Scientist: The target is a cyclic nucleotide-binding domain-containing protein, represented by this sequence: MIEIMSSSIFDQLRPKASASRSFEKGEYLFHQGDSIHVLALVVEGYVHLMRFQEDGHSAVLQRAGPMSVLAEASVFSEKYHCDAIAMTAGRALFVPIGTLRQLLEREPAFALEWINHISGELKKVRTRAEILALRSVGARLDAWITVNEGLLPPKGQWKSLAAEIGVSPEALYREIARRPASSR

The starting design is a 70-residue minibinder: MSEFEKFFTPEERVLIRFRQRFFKVMRANEKRREALRAAGMDGEAEKLPDLVPLYTRLKRELRKVLEAMR

Predicted complex (target, then binder):
């Protein structure tokens, strides 16, 4: 069997995990201000990174589903700058930060794949910023659809979509209702 | 000691255990609210406290105390 080309950063990190933890919906995996000792790998469930501002507003910084790396942008910091909150029940694996740093220092192929991974995440953040700069709900929705395989997500996900593109659910529902049925 | 806790200082473990215990209390409170609403007792459900702001404040204060002890 010929191995398919380089494994994802998740697949390369999974065998290096030294602990696991199950979590329930609403449970925090870490809180803003916690010292960073481990990198989390989400195996099952969905976890969001959230930042709560002083005025009570919140922002979703990352949505991590199954087979994804969580909070990779924080691994060279001493403390988390956001909360990690489980949106569903699930399970995570944990790689010690020291192990990650050794891989980055001693394995050039891993370091290049890590850079490639971080670059991809940066592109996602830039794309979201571009969407939020658009003035109309229609333009934001169109841009989102273009980035997300040309399809509107199922109706059960529209509330989350509205939050992702920075519009009220009502505004999103009105925009979708304006569109021809073939575009739904 | 759990495998996850071994990566943390004793002070951090206290905070982790507090958060885990408080989370269980919050879940029980929300399950009770859901049960009351399912029984048509919305007024009683609304009387239950919202523990999220309390949790947020308590975790911040506990962290401050533990950091001051270092």
């Amino acid at each position: 069997m010929i191995e398919i080309m380089s494994s994802s950063i998740f697949d390369q990190l999974r065998p290096k995990a030294s602990a696991s933890r199950s979590f329930e919906k609403g449970e925090y995996l870490f809180h803003q201000g916690d010292s960073i000792h481990v990198l989390a790998l989400v195996v099952e469930g969905y976890v969001h990174l959230m930042r709560f501002q002083e005025d009570g507003h919140s922002a979703v910084l990352q949505r991590a589903g199954p087979m994804s790396v969580l909070a990779e942008a924080s691994v060279f910091s001493e403390k988390y700058h956001c909360d990690a909150i489980a949106m569903t029940a699930g399970r995570a694996l944990f790689v010690p930060i020291g192990t990650l740093r050794q891989l980055l220092e001693r394995e050039p192929a891993f370091a290049l794949e890590w850079i490639n991974h971080i670059s991809g995440e940066l592109k996602k953040v830039r794309t979201r910023a571009e969407i939020l700069a658009l003035r109309s709900v229609g333009a934001r929705l169109d841009a989102w659809i273009t980035v997300n395989e040309g399809l509107l997500p199922p109706k059960g996900q529209w509330k989350s979509l509205a939050a992702e593109i920075g519009v009220s659910p009502e505004a999103l529902y009105r925009e979708i209702a304006r569109r021809p049925a073939s575009s739904r | 000691m759990s495998e996850f806790e071994k990566f943390f200082t004793p002070e951090e473990r206290v905070l982790i255990r507090f958060r885990q215990r408080f989370f269980k209390v919050m879940r029980a409170n929300e399950k009770r609210r859901e049960a009351l609403r399912a029984a048509g007792m919305d007024g009683e459900a609304e009387k239950l406290p919202d523990l999220v702001p309390l949790y947020t404040r308590l975790k911040r204060e506990l962290r401050k105390v533990l950091e001051a002890m270092r």

Where do they meet?

Colleague: On strands and loops of the target. The binder's first helix covers strand residues A19, R21, V38, F94 and P96, while its second and fourth helices meet the target loops between E24 and H37. All structures and binding effects here, however plausible, are computed rather than measured.

Scientist: Each round starts from the best design so far, the parent sequence. What does K59->R do in the binder's fourth helix?

Colleague: It comes out far ahead in the prediction and becomes the parent sequence. Both side chains rest against target H31, but arginine adds a salt bridge to target D34. Meanwhile, binder R19 leaves H31 and D34 to lie against target Y28 and hydrogen bond with the backbone of Y28 and L29. Arginine's longer reach may let position 59 serve D34, freeing R19.

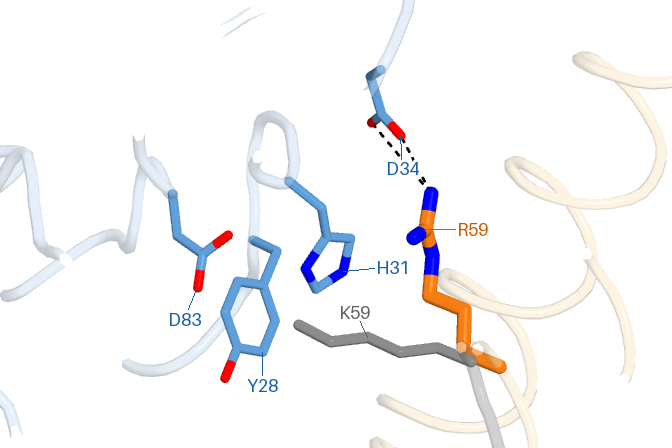
K59->R near target Y28, H31 and D34, with the old side chain gray, the new one orange and target residues blue. In every panel, a dashed line is a polar contact in that particular model; the text follows the consensus of the predictions, so the two can differ.

Scientist: What about F23->D in the second helix, with R60->L in the fourth?

Colleague: The pair is much less likely to bind, by the model, and has no reliable placement. F23 lies across target residues E24 to E27, while R60 has no lasting contact. An aspartate would remove the ring and face acidic neighbors, making it the likelier culprit, though neither substitution is isolated.

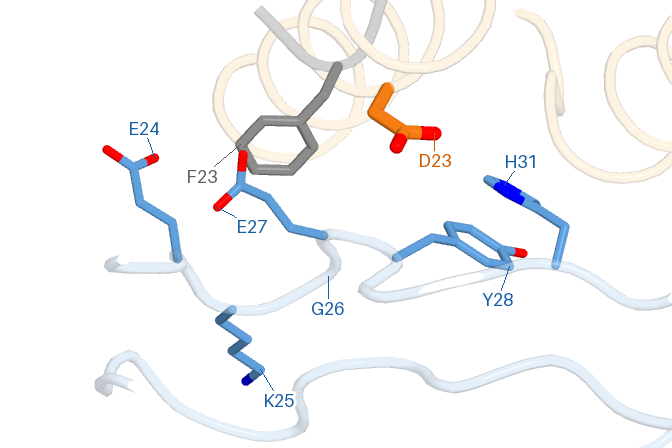
F23->D beside target E24, K25, G26 and E27.

Scientist: And R19->E together with R59->H?

Colleague: The modelled interface deteriorates badly, leaving no trustworthy pose. Glutamate cannot donate R19's hydrogen bonds to the target backbone, and the shorter, mostly neutral histidine is a poor partner for target D34. Either loss could be responsible.

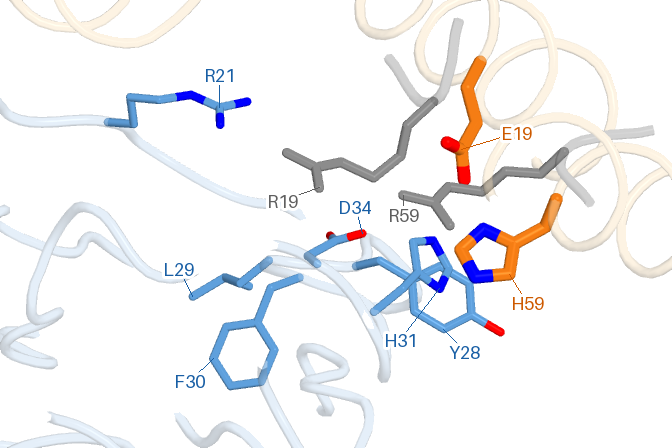
R19->E and R59->H laid onto the parent pose, near target Y28, L29, H31 and D34.

Scientist: How does E12->M fare in the second helix?

Colleague: It falls far behind in the prediction. The glutamate hydrogen bonds to target S35 and H37, and with methionine the binder finds no convincing position. A hydrophobic chain presumably cannot replace that polar anchor.

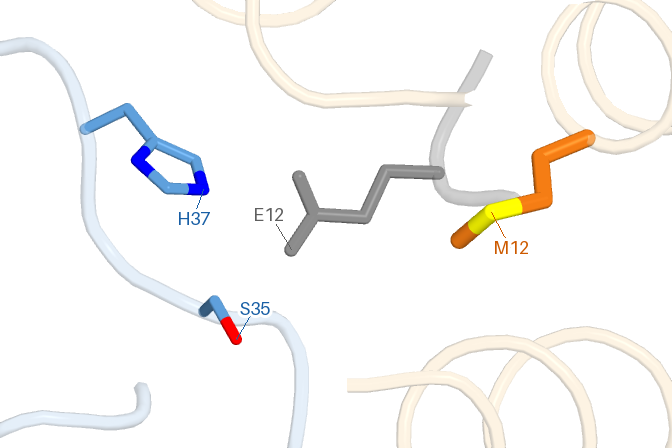
E12->M laid onto the parent pose, beside target S35 and H37.

Scientist: Further along that helix, what happens with R27->Y?

Colleague: The prediction is about level, so the parent sequence stays. Arginine forms a salt bridge with target E24, which tyrosine only grazes. The bridge may add little, as is common for charge pairs exposed to water.

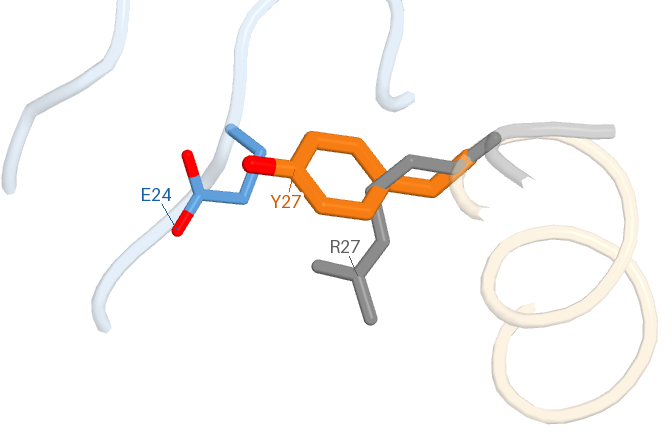
R27->Y next to target E24.

Scientist: And Q20->Y, also in the second helix?

Colleague: It is predicted to destabilize the complex severely. Glutamine just brushes target R21, whereas tyrosine lies against target F52 and D83 and hydrogen bonds to the F52 backbone. Those contacts belong to a different binding pose, suggesting that the original arrangement cannot accommodate the ring.

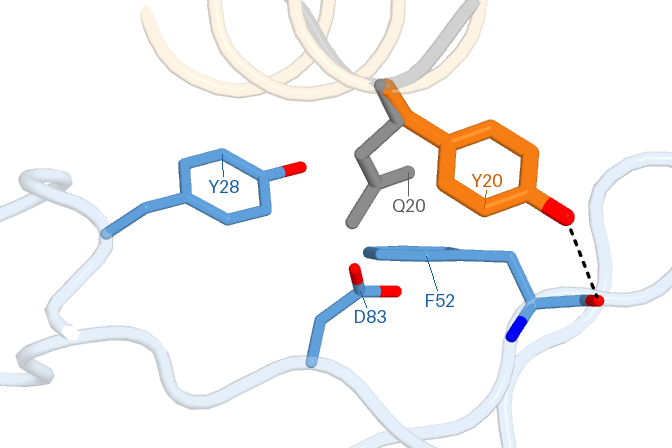
Q20->Y with the old binder laid onto the new pose, near target Y28, F52 and D83.

Scientist: What comes of T56->L with R63->K, both in the fourth helix?

Colleague: The modelled interface improves, and both join R59 in the parent sequence. Threonine has no steady partner, but leucine settles against target Y28. Lysine keeps the arginine's hydrogen bond to the target G33 backbone and its salt bridge to D34, though it loses the packing against G33. Binder E12 also loses its bond to target S35. The new hydrophobic contact could explain the gain, but the substitutions arrive together, so neither can take the credit.

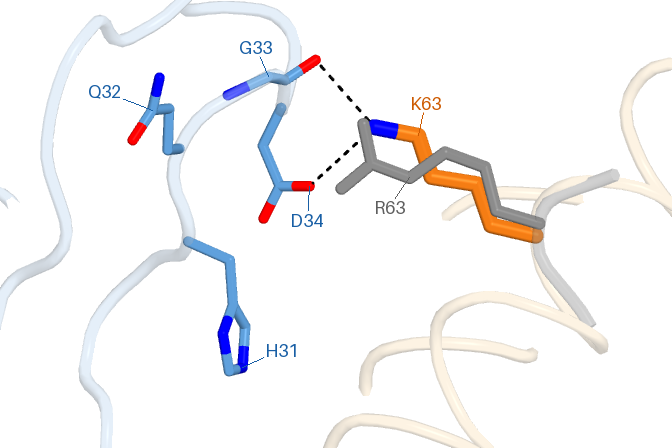
R63->K beside target G33 and D34.

Scientist: What does A38->E do in the second helix?

Colleague: Predicted binding is essentially unchanged, and alanine stays. Neither residue makes a lasting contact with the target, which probably explains why the charge is tolerated.

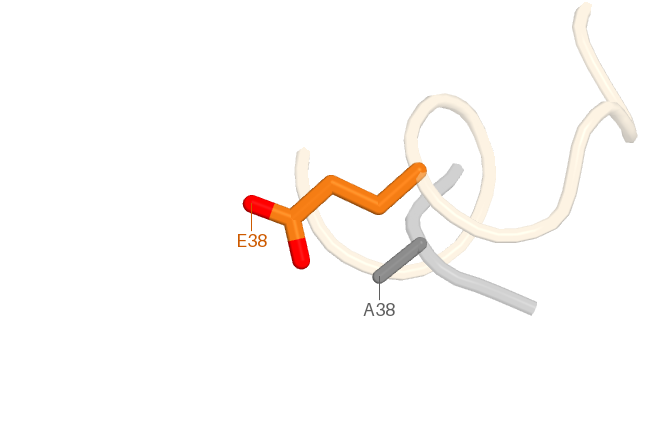
A38->E, with no target residue close enough to draw.

Scientist: Suppose F8->N, in the loop after the first helix, accompanies R19->A?

Colleague: By the model, binding becomes far less likely, with no dependable pose. Asparagine gives up the ring that touches target H37, and alanine has nothing to bond with the backbone of target Y28 and L29. This round cannot separate those losses.

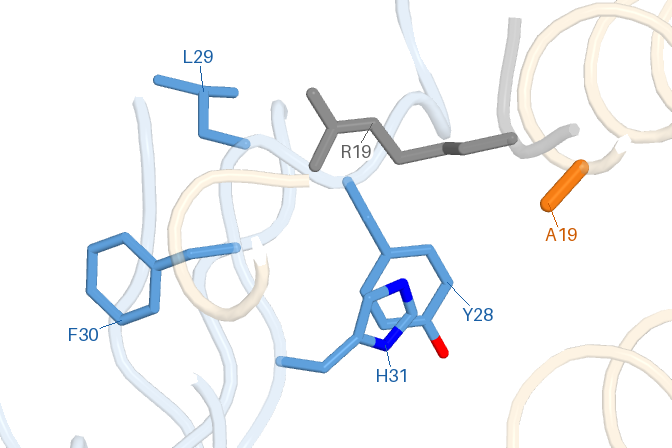
R19->A laid onto the parent pose, near target Y28 and L29.

Scientist: How about E12->D and F23->Y?

Colleague: They come out far behind in the prediction. The shorter aspartate still hydrogen bonds to target H37 but no longer rests against it. Tyrosine keeps contact with target E24 and E27, loses G26 and bonds to the K25 backbone. Elsewhere, binder R27 packs less against target E24, and binder K63 approaches the like-charged target K79. These small shifts may add up, but none clearly explains so large a drop.

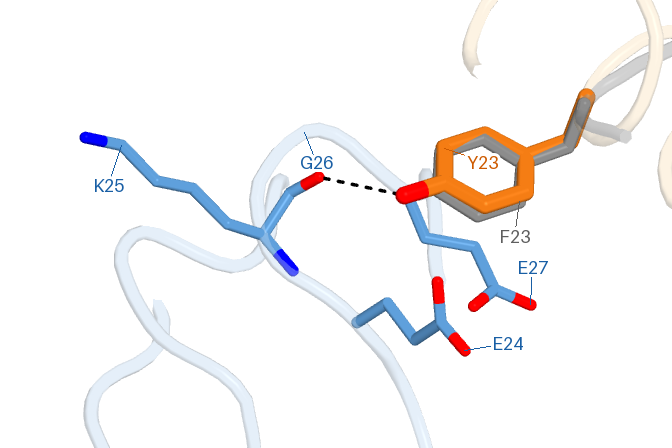
F23->Y beside target E24, K25, G26 and E27.

Scientist: And F8->Y combined with L56->A?

Colleague: The modelled interface deteriorates sharply. Tyrosine touches target H37 as phenylalanine does, but alanine loses target Y28, and binder K63 loses its salt bridge to target D34. New contacts from the first helix to target S18 and A19 do not compensate. That fits a useful role for leucine, although the added hydroxyl may also carry a cost.

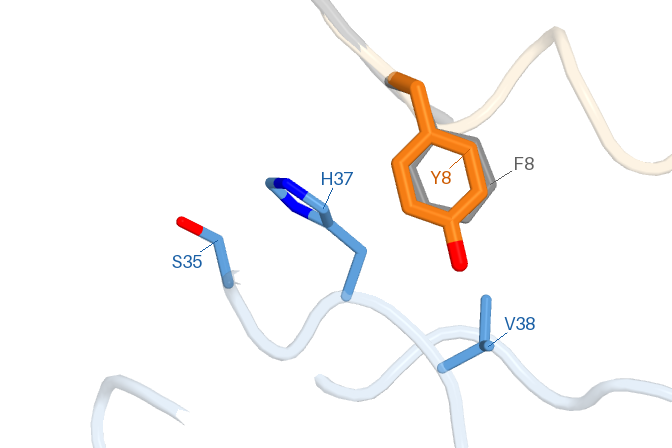
F8->Y near target S35, H37 and V38.

Scientist: What is the outcome of R27->K with K63->Y?

Colleague: This variant is less likely to bind, by the model. Lysine at 27 preserves the salt bridge to target E24. Tyrosine at 63 trades target G33 and D34 for a hydrogen bond to target K79, while binder E12 regains target S35. Losing the charge pair with D34 seems the more probable cause.

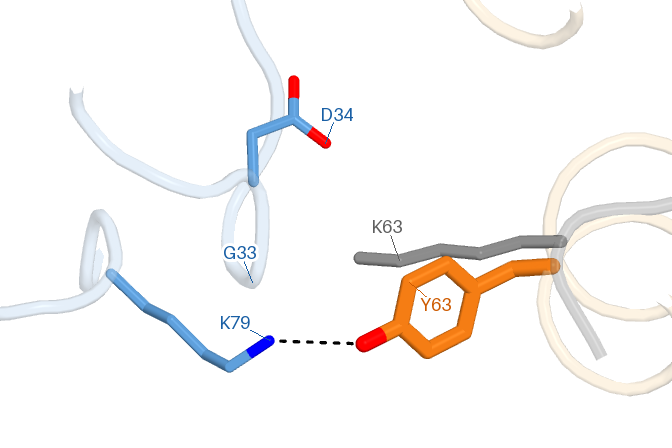
K63->Y among target G33, D34 and K79.

Scientist: What about F23->R alone?

Colleague: It is predicted to destabilize the complex greatly, and the binder has no credible placement. A positive charge might seem suited to target E24 and E27, but phenylalanine packs across those residues and G26. The loop apparently prefers a flat, nonpolar face to a charge.

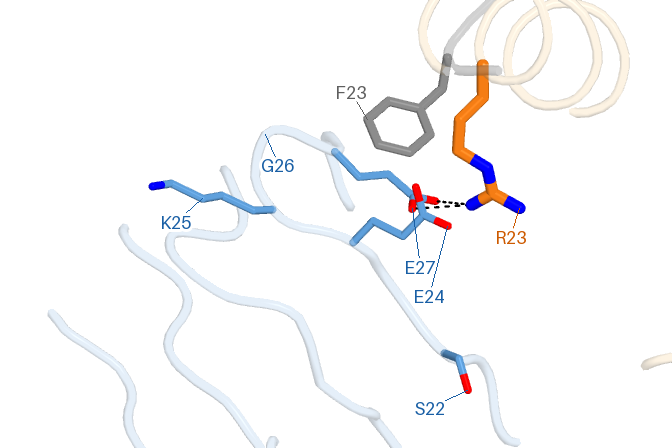
F23->R near target E24, K25, G26 and E27.

Scientist: In the first helix, how does F4->I compare?

Colleague: It comes out behind in the prediction. Phenylalanine contacts target R21 and F94, while isoleucine keeps only F94. An aromatic face can lie favorably against arginine, and the shorter branched chain probably cannot span the patch.

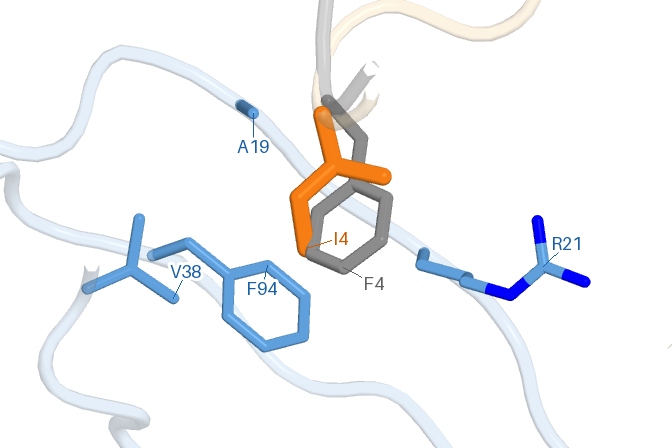
F4->I beside target A19, R21, V38 and F94.

Scientist: And F7->W with F8->Y?

Colleague: Together they are predicted to destabilize the complex. Position 7 still covers target V38 and P96, and position 8 still meets target H37. Binder E12 regains target S35, while binder R19 comes near the positive target R21. Repulsion may contribute, but the contacts offer no clear explanation.

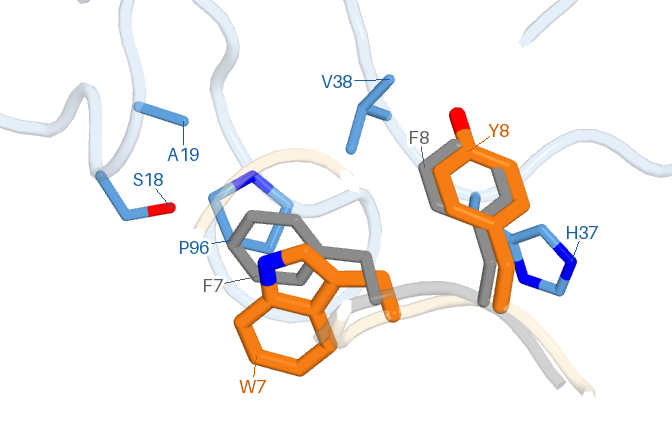
F7->W and F8->Y near target H37, V38 and P96.

Scientist: What happens when R19->I is paired with F23->Y?

Colleague: The model makes binding much less likely and cannot place the binder with confidence. Isoleucine cannot supply arginine's hydrogen bonds to the backbone of target Y28 and L29, and tyrosine adds a hydroxyl to the ring facing the target's acidic loop. Both may matter.

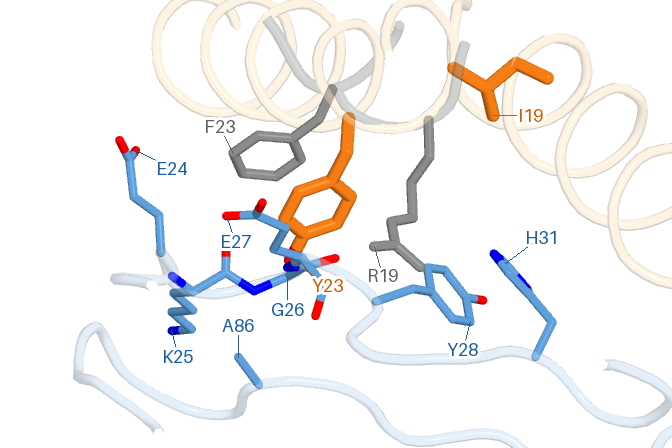
R19->I and F23->Y laid onto the parent pose, near target E24, G26, E27 and Y28.

Scientist: How do F7->V and R27->M fare?

Colleague: They land far behind in the prediction, with no settled pose. Valine is probably too small to cover target V38 and P96 as the ring does, and methionine cannot form the salt bridge to target E24. Since tyrosine at 27 gives up that bridge with little effect, suspicion falls mainly on position 7.

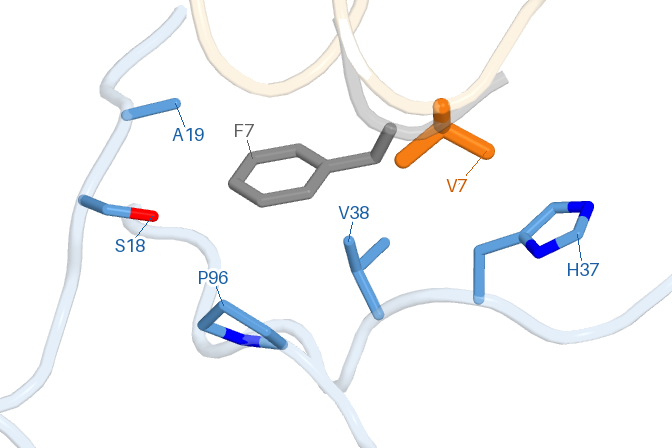
F7->V laid onto the parent pose, near target A19, V38 and P96.

Scientist: And R19->M by itself?

Colleague: The modelled interface deteriorates drastically, and the binder adopts another pose. Methionine merely skims target Y28 and H31, without arginine's bonds to the Y28 and L29 backbone. A long, flexible chain seems insufficient without the hydrogen bond donors at its tip.

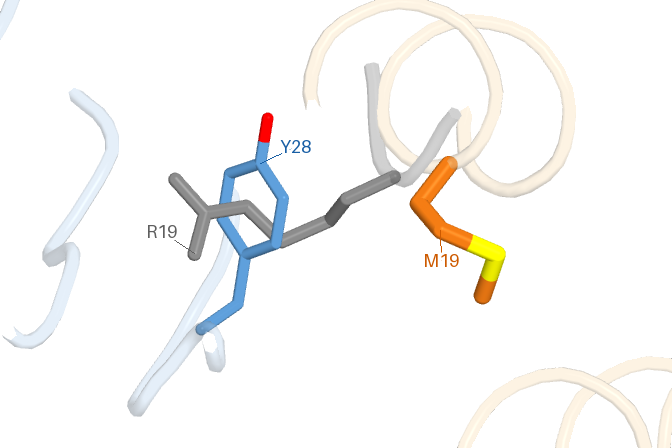
R19->M with the old binder laid onto the new pose, beside target Y28.

Scientist: Which design is best overall?

Colleague: The one carrying K59->R, T56->L and R63->K. It comes out far ahead of the start in the prediction, with a confidently modelled interface: MSEFEKFFTPEERVLIRFRQRFFKVMRANEKRREALRAAGMDGEAEKLPDLVPLYLRLRRELKKVLEAMR

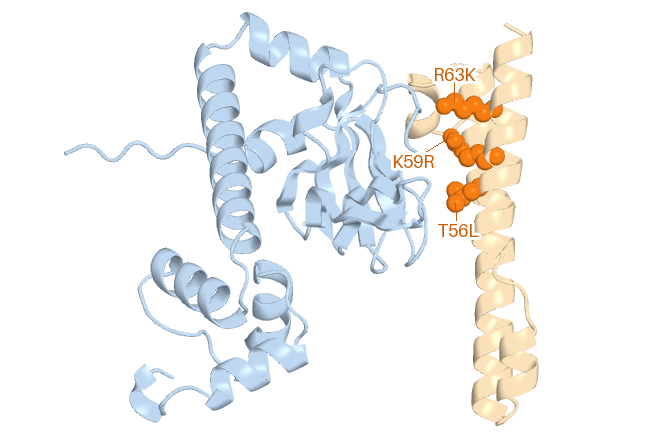
The final complex, with the target pale blue, the binder pale orange and side chains that differ from the start as orange spheres.

Scientist: So what does this target want from a binder?

Colleague: The predictions favor phenylalanines for packing: binder F4 against target R21 and F94, F7 over V38 and P96, F8 beside H37, and F23 across E24, G26 and E27. For polar anchors, they favor binder E12 at target H37 and binder R19 at the backbone of target Y28 and L29. On the fourth helix, the preferred design sets Y55 and L56 against target Y28, Y55 and R59 against target H31, and the positive charges of R59 and K63 at target D34.

They argue against hydrophobic replacements at binder positions 12 and 19, a charge at 23, tyrosine at 20 and a smaller side chain at 4. Shrinking 7 or 56, adding a hydroxyl at 8 or 23, and removing the charge at 63 also look unfavorable, though that evidence comes only from paired substitutions. Positions 27 and 38 appear more forgiving.